Designing a minibinder against glutamate 5-kinase

The surface our binder covers on glutamate 5-kinase from Enterobacteriaceae is a set of largely hydrophobic beta strands, bordered by helices and by loops that carry positive charge.

The target sequence is: MSESQTLVVKLGTSVLTGGSRRLNRAHIVELVRQCAQLHAMGHRIVIVTSGAIAAGREHLGYPELPATIASKQLLAAVGQSRLIQLWEQLFSIYGIHVGQMLLTPRRHGRQRTVPQRPRHSARAAG

We start from this 86-residue minibinder: MGPFEDLPPEKRARALRILDDLVEWFREHGIPLDRDIMTLHYDPENPDRVYAFVPEPDGSFTLIIIDLDDDDDDDLPVLAIAVELQ

A model of the two together, with the target as the first chain:
């Protein structure tokens, strides 16, 4: 490998759950294994993960909560802790340390309309 | 890989919003991604997955893999997990 490549993987909640109410741990284990292989080759990996609400619901046993932002915040707070722990534990199997960042939502009621973007990008290439 | 324009308009718009968020967010963390030279592709065998390639000046590239099927927690902070080279 002549150069170190960078891989950014944005995971949606449905990918993490496989469409069910619970996390699909088999899928996450396999993803970590693949990331560890790429890391051993010298590549840089960033995983941008969602699924904190789903993880929180699973951890708390699917409580009946009102459909409010406060309920979502509670579930996310619990689930975020469980997700961090899961990712760290799985990568530790390979002796890999991970850095973690909590990212503020950009599309969340405070969006900037698409900034001045050049017009010739986003074209598909085969 | 299929052409990005073959995706339904809603999926295209979502992919572009996610990319805008990632680009801005990564710029703030010292990982600039040049949106102008980025090329977009989709996987016909997995239509909820979009790929973005960003060539880098040193001859390497950045590959961004986006799962579009994310309809639940847009209003909450997300986690980035950086796997650093040891």
């Amino acid at each position: 490998m002549s150069e170190s490549q960078t891989l950014v993987v944005k995971l949606g909640t449905s990918v993490l759950t496989g469409g069910s109410r619970r996390l699909n741990r088999a899928h996450i284990v396999e993803l970590v294994r693949q990331c560890a292989q790429l890391h051993a080759m010298g590549h840089r990996i960033v995983i941008v993960t969602s699924g904190a609400i789903a993880a929180g619901r699973e951890h708390l046993g699917y409580p009946e909560l009102p459909a409010t932002i406060a309920s979502k915040q509670l579930l996310a707070a619990v689930g975020q802790s469980r997700l961090i722990q899961l990712w760290e534990q799985l990568f530790s199997i390979y002796g890999i340390h991970v850095g973690q960042m909590l990212l503020t939502p950009r599309r969340h009621g405070r969006q900037r309309t698409v900034p001045q973007r050049p017009r010739h990008s986003a074209r598909a290439a085969g | 890989m299929g052409p990005f324009e073959d995706l339904p308009p809603e999926k295209r718009a979502r992919a572009l919003r996610i990319l805008d968020d990632l680009v801005e967010w990564f710029r703030e963390h010292g990982i600039p991604l040049d949106r102008d030279i980025m090329t977009l592709h989709y996987d016909p065998e997995n239509p909820d997955r979009v790929y973005a390639f960003v060539p880098e000046p040193d001859g390497s590239f950045t590959l961004i893999i986006i799962d579009l099927d994310d309809d639940d927690d847009d209003d909450l902070p997300v986690l980035a997990i950086a796997v650093e080279l040891q």

The binder's third and fourth strands pair with target strands, its first helix lies across them, and an aspartate-rich loop runs between the two. All structures and outcomes here are computed, with effects on binding predicted from modelled interfaces rather than measured. Each step alters the running best, and substitutions are always in the binder.

We begin with Glu24 to Lys and Pro77 to Lys. Glu24, in the first helix, rests against target Arg106, and the loop residue Pro77 against target Leu102. Predicted affinity falls, so we keep the starting design. Neither lysine finds a lasting partner, and the binder shifts. Added positive charge may suit this arginine-bearing region poorly, though we cannot separate the two substitutions.

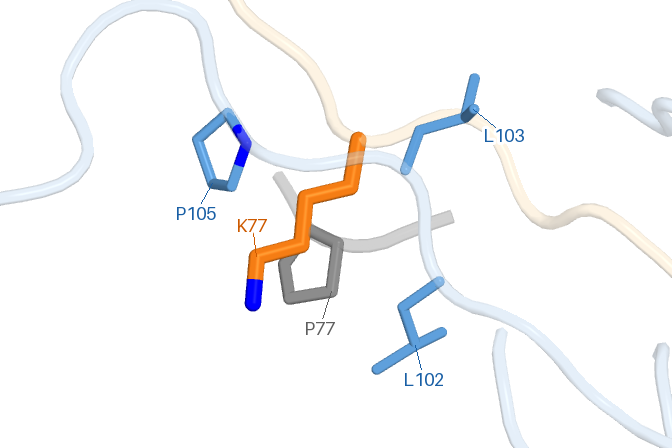
Pro77 to Lys near target Leu102, Leu103 and Pro105, with the old side chain gray, the new one orange and target residues blue. Here and below, any dashes link polar atoms that lie close in one sampled model; the text follows the consensus of the predictions, so the two can differ.

Next come Asp70 to Ser and Asp73 to Val, both in the acidic loop. Asp70 forms a salt bridge with target Lys10 and touches Gly12, while Asp73 only grazes target Ser50. The pair scores far below the running best. No reliable binding arrangement emerges, and losing the charge opposite Lys10 is one plausible cause.

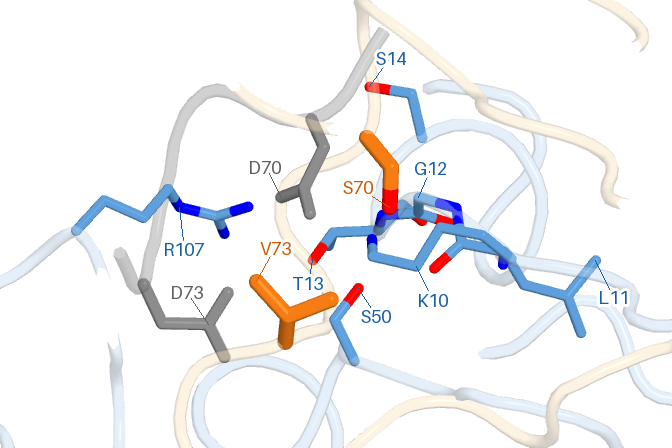
Asp70 to Ser and Asp73 to Val, overlaid on the earlier pose near target Lys10, Gly12 and Ser50.

Now take Asp67 to Asn. This third-strand residue makes a backbone hydrogen bond with target Lys10 and contacts Leu11 and Val15. The substitution is predicted to be very damaging, and the binder's placement becomes uncertain. Asparagine keeps roughly the same shape, which suggests that the negative charge matters, although the contacts do not show how.

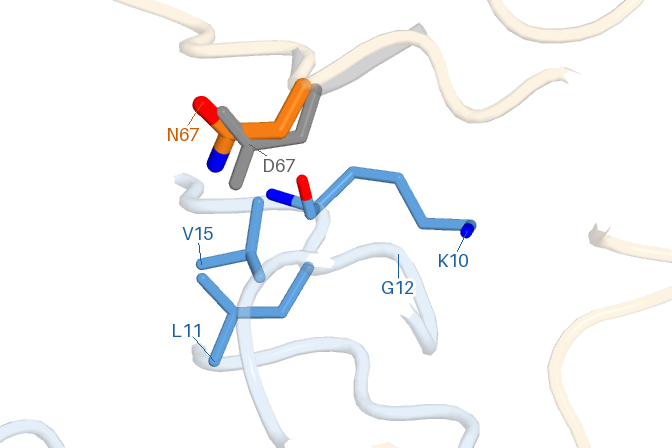
Asp67 to Asn, overlaid on the earlier pose beside target Lys10, Leu11 and Val15.

The following step combines Ile65 to Leu with Asp69 to Glu. Ile65 pairs with the backbone of target Val8 and Lys10 and leans on Leu7 and Val9; Asp69, in the loop, hydrogen-bonds to target Ser14. Predicted affinity decreases. Leucine preserves the strand pairing but loses the side-chain packing, while glutamate touches Ser14 and Val15 without the hydrogen bond. Side-chain shape seems to matter at one or both sites.

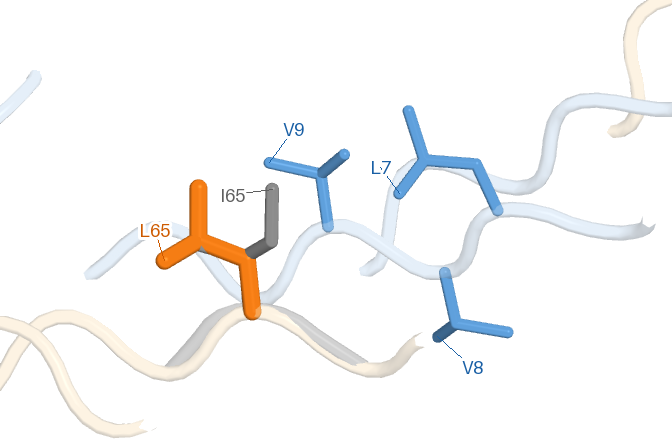
Ile65 to Leu alongside target Leu7, Val8 and Val9.

Further back along that strand, we try Phe61 to Thr. The phenylalanine lies against target Gln5, and its backbone bonds to Gln5 and Thr6. This is computed to be strongly unfavorable, leaving no dependable model of the complex. The broad ring may help secure this end of the strand in a way that small, polar threonine cannot.

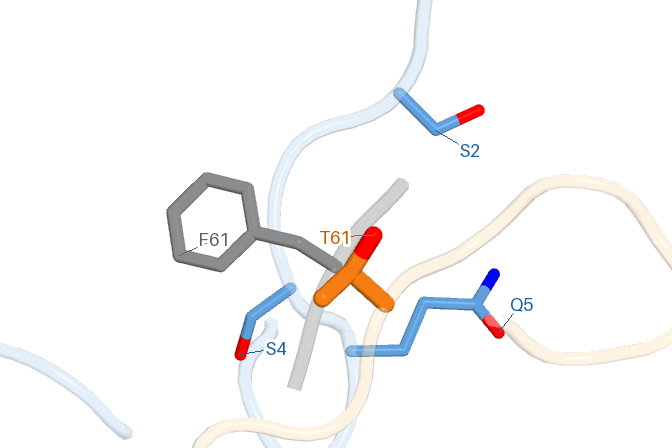
Phe61 to Thr near target Ser2, Ser4 and Gln5.

We turn to Pro77 to Gly with Ala82 to Phe. Pro77, you will recall, touches target Leu102, and Ala82, in the fourth strand, pairs with the backbone of target Gly99. Predicted affinity rises sharply, and this becomes the running best. Phenylalanine keeps the pairing and adds packing against Val46, Gly99 and Met101, while glycine just brushes Thr49, Ala52 and Gln80. The ring probably covers hydrophobic surface, and glycine may relax the loop, but neither can take the credit alone.

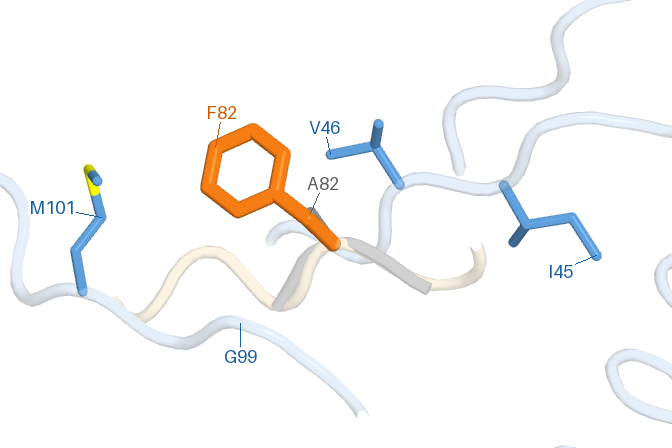
Ala82 to Phe among target Ile45, Val46, Gly99 and Met101.

On that background come Leu63 to Ala and Ile81 to Ala. Leu63, in the third strand, contacts target Leu7 and pairs with Thr6 and Val8. Ile81, in the fourth, pairs with target Ile47 and nestles among Ile47, Trp87, Val98 and Gln100. Predicted affinity falls steeply. Both alanines lose the packing, the binder moves, and position 81 now bonds to the backbone of Met101. The larger side chains probably help hold the strands in place.

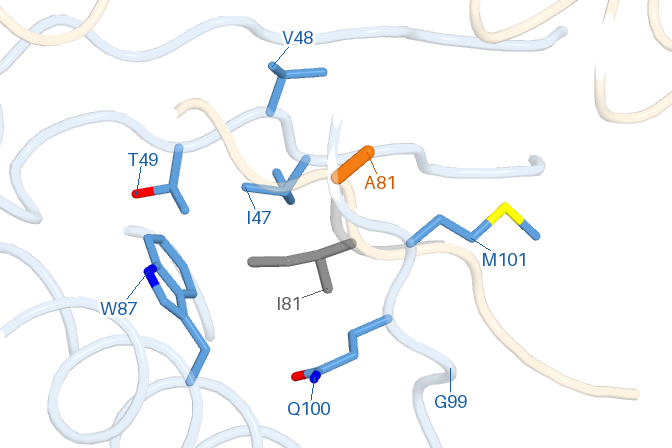
Ile81 to Ala near target Ile47, Trp87, Gln100 and Met101.

Near the binder's C terminus we try Leu85 to Pro, in a loop where leucine has no persistent contact with the target. This is predicted to be advantageous, and we carry it forward. Proline settles against target Gly42, His43 and Arg44. Its ring restricts the backbone, which may steady the tail against this turn in the target.

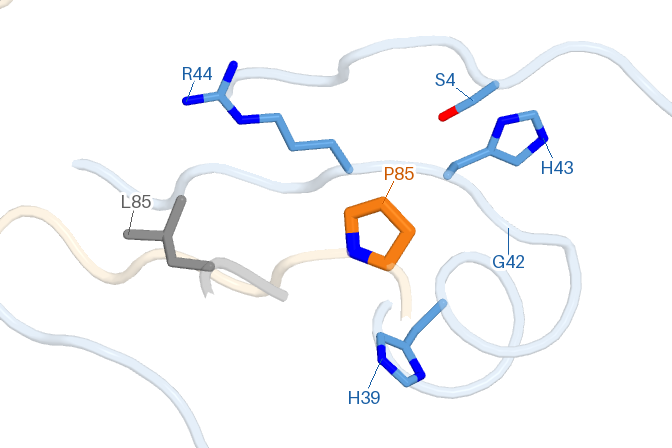
Leu85 to Pro near target Gly42, His43 and Arg44, with the old binder overlaid on the new pose.

Then comes Leu63 to Pro, at the residue that pairs with target Thr6 and Val8 and touches Leu7. The variant scores far below the running best. Proline still reaches Leu7 and bonds to Val8, but the Thr6 bond disappears, as do the contacts of binder Phe61 with Gln5 and Thr6. Proline has no amide hydrogen to donate, so it likely unzips this end of the strand.

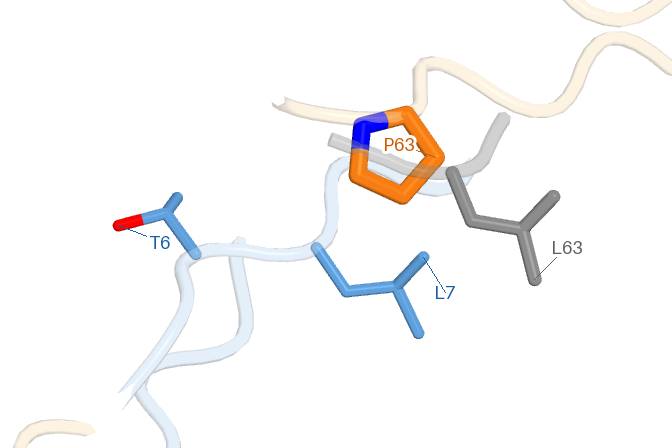
Leu63 to Pro opposite target Thr6 and Leu7.

Consider now Ile81 to Glu with Pro85 to Thr. Ile81 occupies the pocket by target Ile47, Trp87 and Val98, and Pro85 meets target Gly42, His43 and Arg44. Together they are predicted to be severely damaging, with no trustworthy placement of the binder. Burying a carboxylate among hydrophobic groups is usually costly, and giving up the proline may add to the loss.

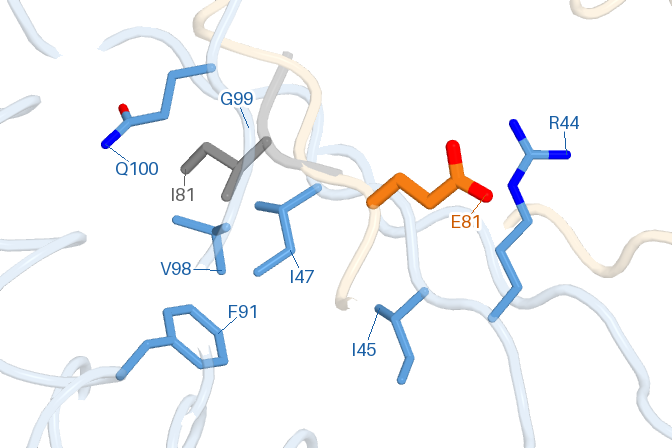
Ile81 to Glu, overlaid on the earlier pose near target Ile45, Ile47, Phe91 and Val98.

Another step pairs Ile65 to Thr with Ile81 to His. Ile65 rests on target Leu7 and bonds to Val8 and Lys10, while Ile81 fills the pocket we just saw. Predicted affinity decreases greatly, and the model finds no convincing arrangement. Both replacements bring polar groups to hydrophobic sites, a likely mismatch, though their separate costs are unknown.

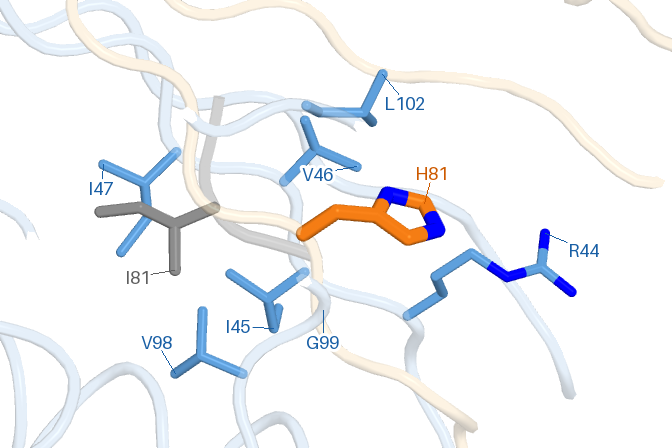
Ile81 to His near target Ile45, Ile47 and Val98.

We move to Leu79 to Met in the fourth strand. Leucine pairs with the backbone of target Thr49 and contacts Leu83, Ile84 and Leu102. The substitution is predicted to be tolerated, with little difference, so leucine stays. Methionine retains those interactions and also packs against Thr49, suggesting that either flexible hydrophobic side chain can fill the space.

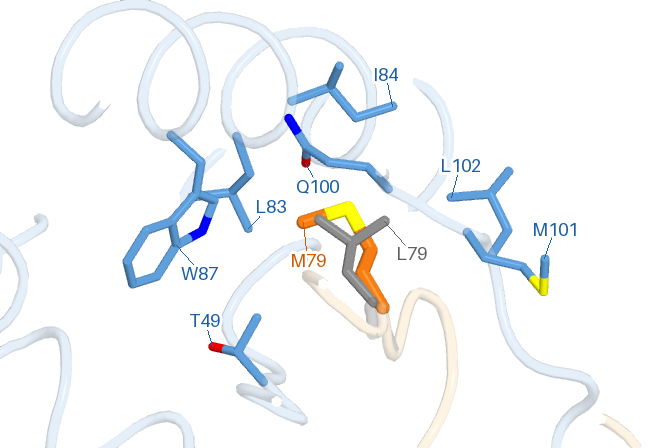
Leu79 to Met among target Thr49, Leu83, Ile84 and Leu102.

Back in the first helix, we try His29 to Glu, where histidine lies over target Met101 and Leu103. Predicted affinity is essentially unchanged, and we retain histidine. Glutamate keeps Met101 but loses Leu103, so that particular contact appears dispensable.

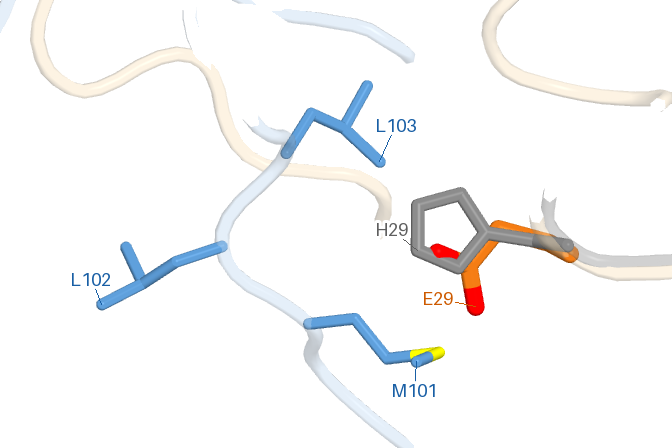
His29 to Glu beside target Met101 and Leu103.

In the loop, we take Leu76 to Ile. The leucine sits against target Ile53, Lys72, Gln73 and Pro105. The variant scores about level with the running best, which stands. Isoleucine exchanges Pro105 for Ile69 and keeps the rest, presumably offering a similar amount of hydrophobic surface.

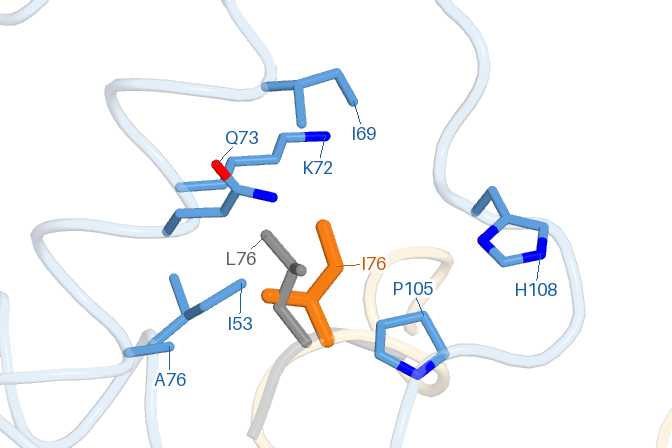
Leu76 to Ile among target Ile53, Ile69, Lys72, Gln73 and Pro105.

Now we combine Glu24 to Asp and Phe26 to Glu in the first helix. Glu24 touches target Arg106, and Phe26 covers target Val8, Val46 and Val48. The pair is computed to be unfavorable. Aspartate gains a salt bridge to Arg106, but glutamate at 26 makes no sustained contact. Uncovering the valines probably costs more than the salt bridge returns.

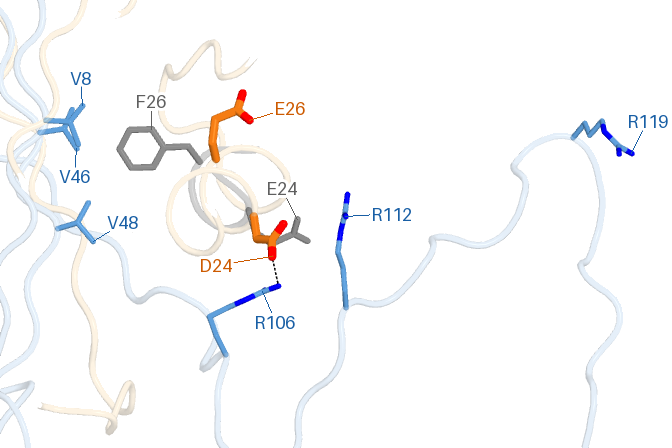
Phe26 to Glu and Glu24 to Asp near target Val8, Val46, Val48 and Arg106.

We also try Leu22 to Thr with Leu76 to Met. Leu22, in the same helix, contacts target Lys10 and Val48, and Leu76 meets target Ile53, Lys72, Gln73 and Pro105. Predicted affinity falls a long way. Threonine only skims Val8, binder Phe26 loses Val48, and methionine keeps just Lys72 and Gln73. Thinner packing at either site, or both, could explain it.

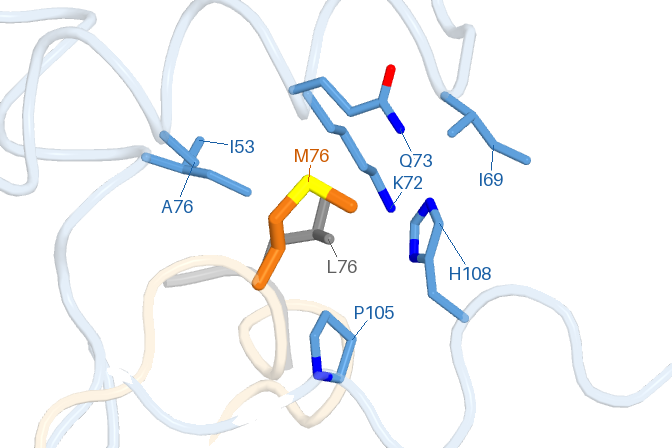
Leu76 to Met near target Ile53, Lys72, Gln73 and Pro105.

The best design overall therefore carries Pro77 to Gly, Ala82 to Phe and Leu85 to Pro. Its modelled interface is confidently placed, and it scores far above the start.

Its sequence is: MGPFEDLPPEKRARALRILDDLVEWFREHGIPLDRDIMTLHYDPENPDRVYAFVPEPDGSFTLIIIDLDDDDDDDLGVLAIFVEPQ

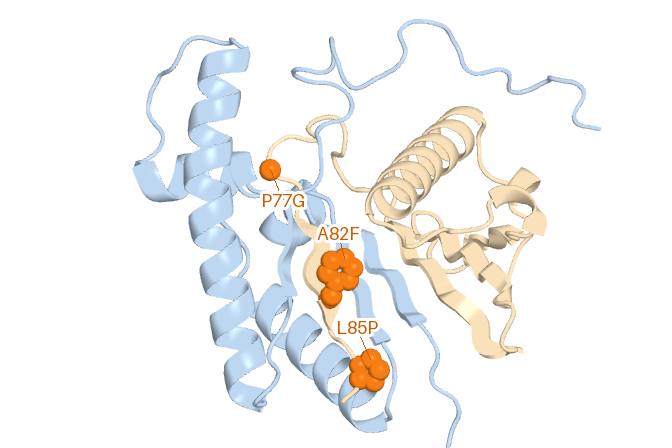
The final complex, with the target pale blue, the binder pale orange and side chains that differ from the start as orange spheres.

So what does this target want? The predictions favor a binder that pairs its backbone with target Thr6 to Lys10 on one strand, and runs another between target Ile45 to Thr49 and Gly99 to Leu103. On those binder strands they favor an aromatic ring at 61 and bulky hydrophobic side chains at 63, 65, 79 and 81, with leucine or methionine serving at 79. Binder Leu22 and Phe26 cover the target's valines, and leucine or isoleucine suits 76. Phe82 together with Gly77 is favored, as is Pro85, while position 29 looks more permissive.

The predictions also favor keeping aspartate at binder 67 and probably 70, near target Lys10. They argue against proline within the paired strand at 63 and, from substitutions made in pairs, against adding lysines at 24 and 77 or putting small or polar side chains where the target presents hydrophobic surface.